User: The target is a DUF1735 domain-containing protein from Flavobacteriia.

Target sequence: MKKTFLFLLLILAFISACEKDDFCLQNPVTPRLVITFFDDTNRETPKKVQRFSLIAEGVVDSLFTNISTLDSVAIPLNPNALETKYTLKKNTVNGATVDNEIATFTITYDTEQEYVSRSCGYKVIFKNVAFSADANTWITEFTPTTLTTIDNQNSAHVQIFH

Starting nanobody, numbered sequentially: QVQLQESGGGLVQPGGSLRLSCAASGSISSIWAIGWYRQVPGKERELVATIIHGGETLFADSARGRFTISRGNAKNTVYLQMNNLKPEDTAVYYCWSFDVGRSFSATWGQGTQVTVSS

Backbone model:
Amino acid sequence: MKKTFLFLLLILAFISACEKDDFCLQNPVTPRLVITFFDDTNRETPKKVQRFSLIAEGVVDSLFTNISTLDSVAIPLNPNALETKYTLKKNTVNGATVDNEIATFTITYDTEQEYVSRSCGYKVIFKNVAFSADANTWITEFTPTTLTTIDNQNSAHVQIFH
Amino acid sequence: QVQLQESGGGLVQPGGSLRLSCAASGSISSIWAIGWYRQVPGKERELVATIIHGGETLFADSARGRFTISRGNAKNTVYLQMNNLKPEDTAVYYCWSFDVGRSFSATWGQGTQVTVSS
């Protein structure tokens, strides 16, 4: 009977191992654009954006408003278009416009579906990415201006100096 | 389309607590963020708290430390726990979601009144 018990334990171990690859354990999501913010006068120093607001262009919709704790943000790109445009604001005050600084940041790209797995299906990735900012008072520079591919969000894609 | 239904508003004394609920239904698989805004009459809507896809949370400066936001595991429900309420927290509270897969746009609930007065 010891051999039968050992055999059953081996079967249980195999069953557990086989189930791992057949299920989507991660939500296969379109990667977000990761932006990091740095001090323009000391470009290795992260710099939080005071009262930061982020608005998707095309509708009067804020993703968030008046957040002072961020020196990095991960924002969605529109997978059903070839362009995403955001209004970035700093120094936003509740109902007041004093010291409110505005920049429009535009991201252009091609989209491609990438196979993830049988159980997870496809995700959208972004290729031939280009960044631009309209004339503004607070974004001094950003880098890079182009990126070949955005297919994950494990690290920052764009650095903004302010 | 996404539908959002708020509940849990009401009248509370200063220092009290309320828990708001938002039930999301419909085409919810591509929601990037779900959370809460509030509006005082004559002012613009302002963020209170948001849960972003992947579990990251964001709070307005006015809410940080007093409010928490959480999501029910088995349900598409988001909770705003509001503690140590002040008269300046009196507003209509809206559930809000942002969809990135279908429409790349926001959806708003109908709103629930929160009144903090002695």

Expert: All structures and binding effects here are predictions from computer models, not measurements.

User: Assess whether E56Q+F104W damages binding to the target.

Expert: It doesn't; predicted binding improves. In CDR3, Trp104 keeps phenylalanine's contacts with target Pro76, Leu77, Asn78 and Thr84, and its larger ring also reaches Ala56 and Tyr86. In CDR2, Gln56 brushes target Leu70 and Ser72, whereas glutamate grazed Arg32. Binder Trp32 gains contact with target Ile75 and a hydrogen bond to the Ala74 backbone, while binder Asp61 loses its bond to target Ser68. The broader ring plausibly helps, though neither substitution is isolated. This variant becomes the current lead.

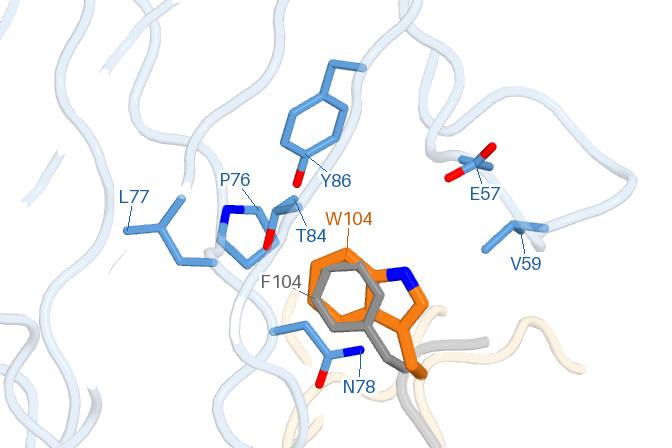
F104W, with the old side chain gray, the new one orange and target residues, including Pro76, Thr84 and Tyr86, blue. Here and below, any dashes link polar atoms that lie close in one sampled model; the text goes by what most predictions agree on, which may be fewer bonds.

User: After Q56M+F98V, how well does this binder bind?

Expert: Probably far less well than before. Phe98 in CDR3 lies against target Val59 and Leu63, but valine reaches only Leu63. Met56 merely skims target Leu70. Reduced coverage of the hydrophobic patch at Val59 may be the cost, although both changes could contribute.

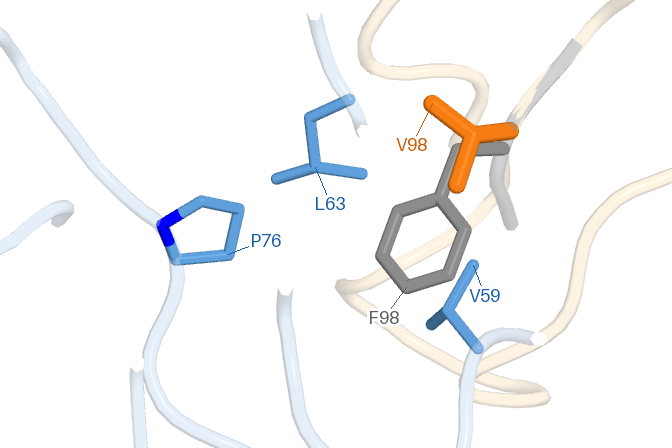
F98V beside target Val59, Leu63 and Pro76.

User: Would Q56F make the binder better?

Expert: Probably not; it looks worse. Phe56 gives up glutamine's light contacts and finds no lasting partner. Binder Trp32 also loses target Phe64, Ile75 and the Ala74 backbone bond, suggesting that a rigid ring at 56 disturbs nearby packing.

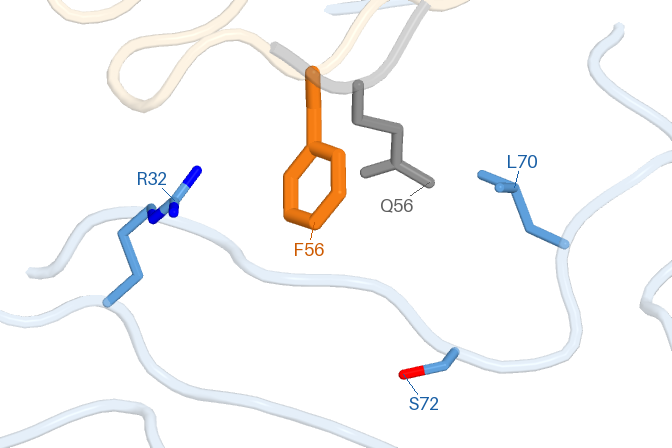
Q56F with target Arg32, Leu70 and Ser72.

User: Assess whether L58Q+F98I damages binding.

Expert: It does; predicted binding suffers badly. Leu58 in CDR2 rests on target Phe64, Ile67 and Leu70, and polar glutamine trades that hydrophobic cluster for a hydrogen bond to the Thr65 backbone. Ile98 still meets target Val59 and Leu63. The nanobody also settles differently, and its Trp32 and Tyr37 lose their bonds to the target backbone. Either substitution could be responsible.

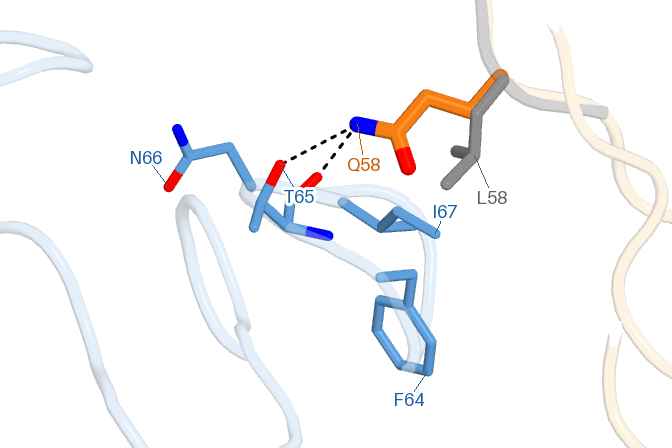
L58Q near target Phe64, Thr65 and Ile67, with the old binder laid onto the new pose.

User: After L58W+V100Y, how well does it bind?

Expert: Probably much less well. Trp58 retains target Phe64 but loses Ile67 and Leu70, so it may be too bulky for that cluster. In CDR3, Tyr100 keeps valine's contact with target Pro76 and adds Pro79, while binder Trp32 loses Phe64 and the Ala74 bond. The two effects can't be separated.

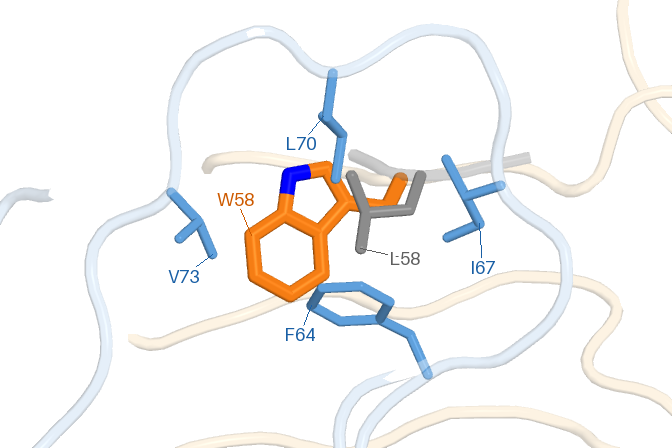
L58W with target Phe64, Ile67 and Leu70.

User: Would F98V+R102Y make the binder better?

Expert: Probably not; it looks worse. Val98 loses target Leu63 and only grazes Val59. In CDR3, Arg102 hardly meets target Asn80, while Tyr102 bonds to it through its backbone; binder Gly101, however, loses its own bond there. With one bond simply replacing another, thinner packing at 98 is a plausible cause.

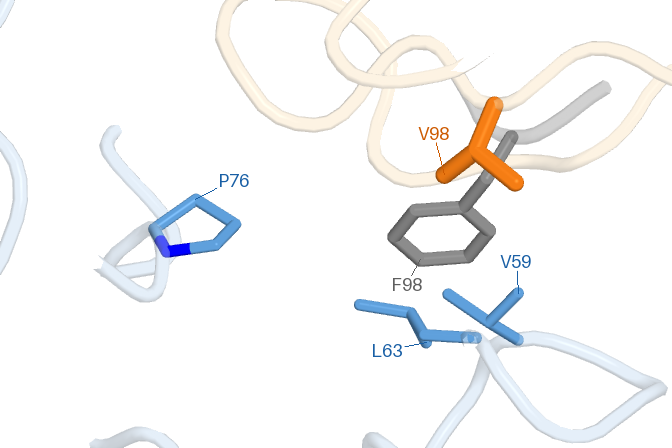
F98V near target Val59, Leu63 and Pro76.

User: Assess whether F98L+W104F damages binding.

Expert: It does; predicted binding falls sharply. Leu98 preserves the contacts with target Val59 and Leu63. Going back to Phe104 gains target Val59 but surrenders Ala56, Thr84 and Tyr86, and binder Trp32 loses Phe64 and Ile75. Both side chains shrink, so either could leave the interface looser.

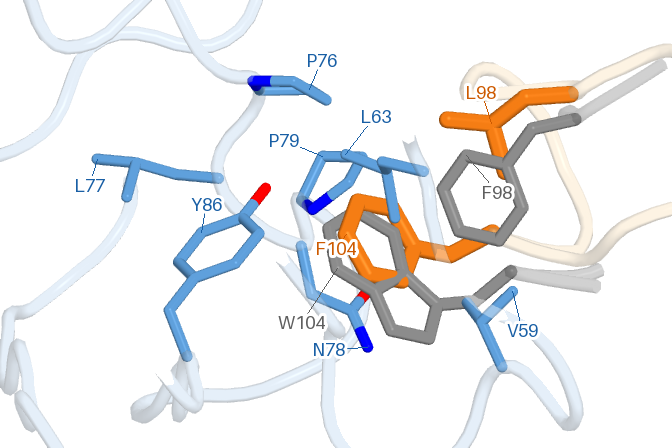
W104F and F98L with target residues including Val59, Leu63, Pro76 and Tyr86.

User: After F98L alone, how well does it bind?

Expert: Probably far less well than the current lead, so this substitution is damaging by itself. Leucine touches the same target residues as phenylalanine, Val59 and Leu63, so those contacts don't explain the drop. Binder Trp32 does lose target Phe64, Ile75 and the Ala74 bond. Perhaps the flat phenyl ring supports the surrounding packing in a way leucine cannot.

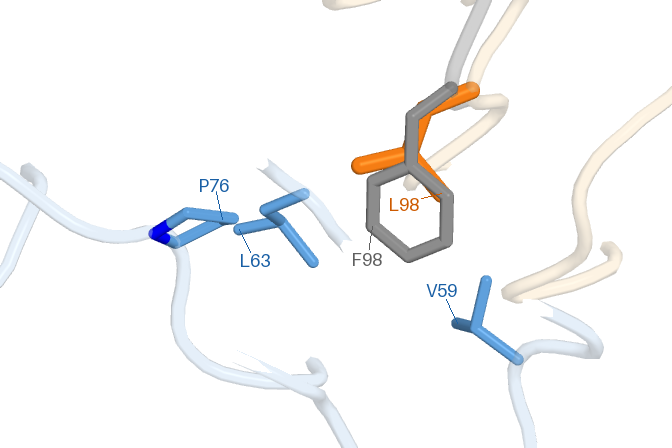
F98L beside target Val59, Leu63 and Pro76.

User: Would I52L+A106S make the binder better?

Expert: Probably, yes. In CDR3, Ala106 only brushes target Asp61, whereas serine's hydroxyl forms a hydrogen bond with it, a good match for a carboxylate. In CDR2, Leu52 lightly meets target Val73 and Ala74, where isoleucine had no consistent partner. Binder Gln56 also gains a bond to the target's Ser72 backbone. The pair shares the credit, and this variant becomes the current lead.

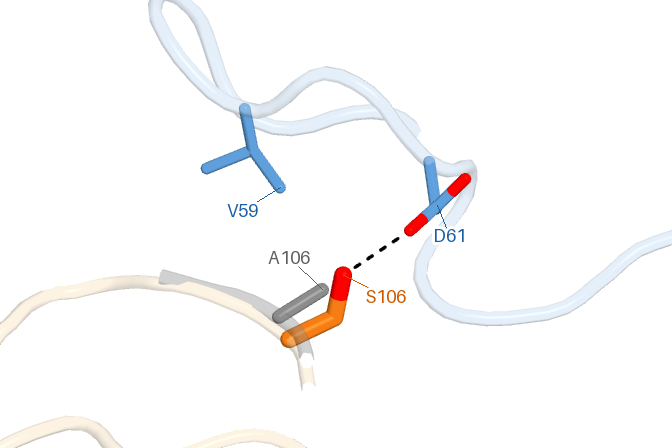
A106S with target Val59 and Asp61.

User: Assess whether L58I damages binding.

Expert: It doesn't; predicted binding is stable. Isoleucine covers target Phe64, Ile67 and Leu70 just as leucine does, suggesting that either medium-sized aliphatic side chain fits. New contacts elsewhere, including a bond from binder Gln56 to the target's Ala74 backbone, bring no clear benefit. The current lead keeps Leu58.

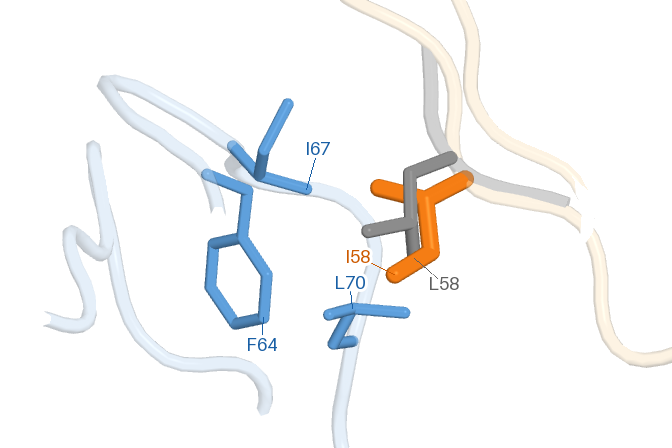
L58I against target Phe64, Ile67 and Leu70.

User: After F98P+S106R, how well does it bind?

Expert: Probably far less well. The variant has no reliably modelled placement, so its contacts are unknown. Proline removes the ring that covers target Val59 and Leu63 and may distort CDR3. Arginine could in principle pair with target Asp61, but may be too long for serine's spot. Both explanations are conjecture.

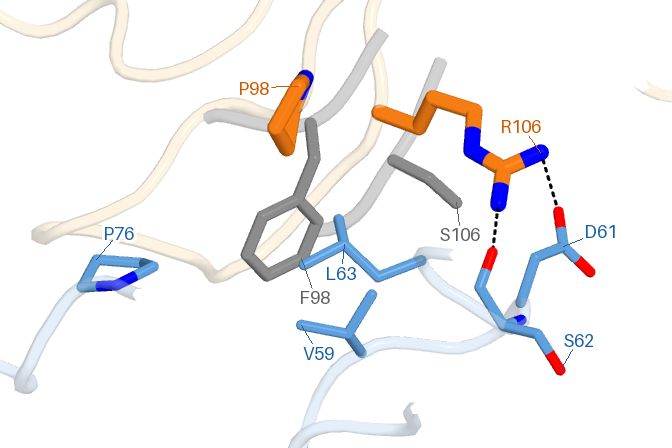
S106R and F98P with target residues including Val59, Asp61 and Leu63.

User: Would L58F+F98W make the binder better?

Expert: Probably not; it looks much worse. Trp98 keeps target Val59 and Leu63 and adds Ala56, Pro76 and Tyr86, while Phe58 holds Phe64 and Ile67 but loses Leu70. Binder Trp32 and Gln56 both lose their bonds to the target backbone. The extra bulk at either position may displace neighbors, outweighing the wider reach.

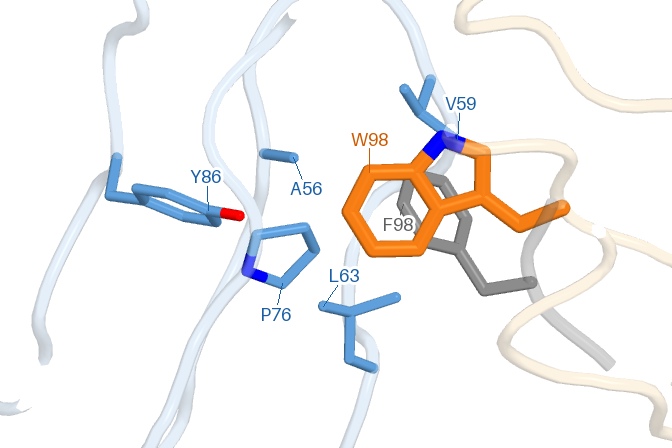
F98W among target Ala56, Val59, Leu63, Pro76 and Tyr86.

User: Assess whether W96E+W104H damages binding.

Expert: It does; predicted binding suffers severely, and no trustworthy arrangement of the complex emerges. In the current lead, CDR3's Trp96 leans on target Leu63, and Trp104 spans Ala56, Pro76 to Asn78, and Thr84. A charged glutamate and a smaller, polar histidine are presumably poor replacements, though their separate costs are unknown.

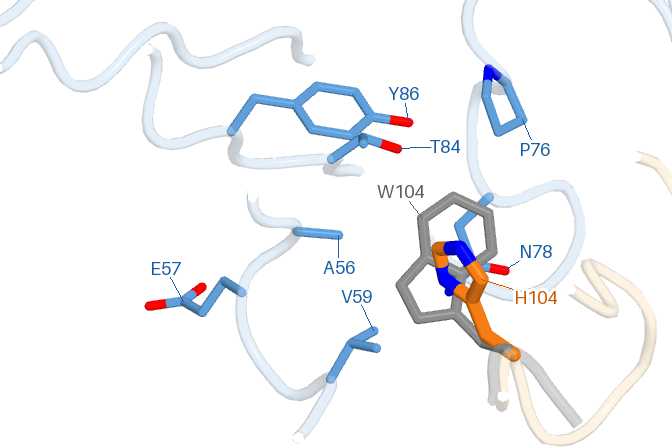
W104H near target Ala56, Pro76, Asn78 and Thr84, with the variant laid onto the earlier design's pose.

User: After Q56L, how well does it bind?

Expert: Probably about as well as before. Leucine cannot make glutamine's hydrogen bond to the target's Ser72 backbone and only skims Leu70. Binder Trp104 picks up target Tyr86, while binder Arg64 loses Thr69. The Ser72 bond therefore seems dispensable, but without a gain the current lead keeps Gln56.

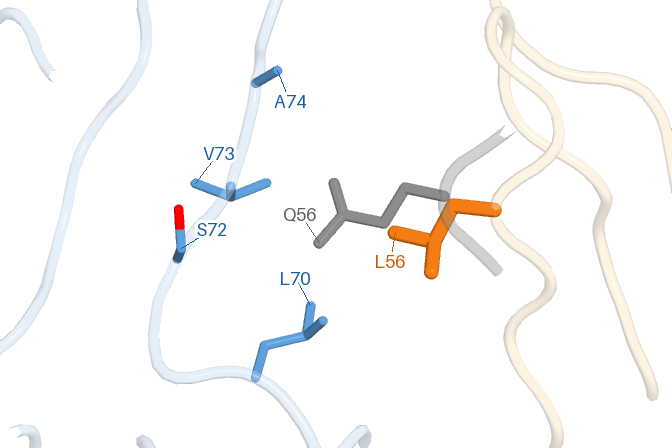
Q56L beside target Leu70, Ser72, Val73 and Ala74.

User: Would H53D make the binder better?

Expert: Probably, yes. His53 in CDR2 hydrogen-bonds to target Asn27 and touches Val29. Asp53 holds Asn27 through a backbone hydrogen bond, contacts Pro28 and forms a salt bridge with target Arg32. This substitution comes alone, and the new charge pairing is the likeliest reason it helps. The variant becomes the current lead.

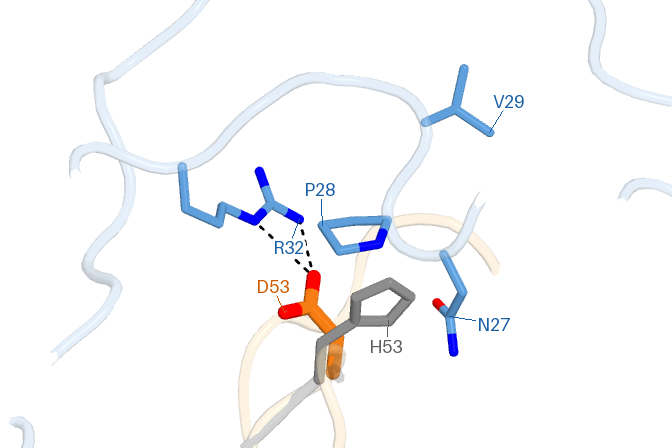
H53D with target Asn27, Pro28, Val29 and Arg32.

User: Which design is best overall?

Expert: The one carrying I52L+H53D+E56Q+F104W+A106S. It is predicted to bind far better than the start, with a confidently modelled interface.

Final sequence: QVQLQESGGGLVQPGGSLRLSCAASGSISSIWAIGWYRQVPGKERELVATILDGGQTLFADSARGRFTISRGNAKNTVYLQMNNLKPEDTAVYYCWSFDVGRSWSSTWGQGTQVTVSS

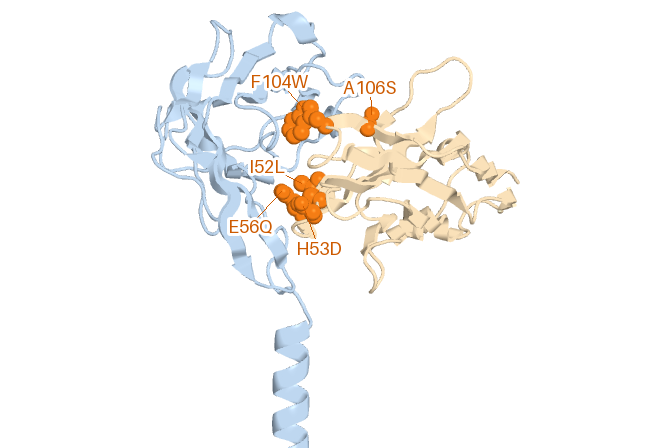
The final complex, with the target pale blue, the binder pale orange and side chains that differ from the start as orange spheres.

User: What does this target want from a binder?

Expert: The predictions favor a closely fitted hydrophobic core. Binder Phe98 and Trp96 cover target Leu63, with Phe98 also on Val59. Leucine or isoleucine at binder position 58 suits target Phe64, Ile67 and Leu70, assisted by framework Leu47. Binder Trp104 covers the surface from target Pro76 to Thr84, and binder Trp32 lies across Leu63, Phe64, Ile75 and Pro76 while bonding to the Ala74 backbone.

Around that core, they favor short polar partners for the target's charges: binder Asp53 for Arg32 and, with less direct evidence, binder Ser106 for Asp61. Position 56 accepts glutamine or leucine but fares worse with phenylalanine.

Above all, they argue against replacing Phe98: every variant that does so has poorer predicted binding, and even leucine alone is costly. Polar or aromatic residues at 58, and replacements for Trp96 or Trp104, also look risky, although they appear only in paired substitutions.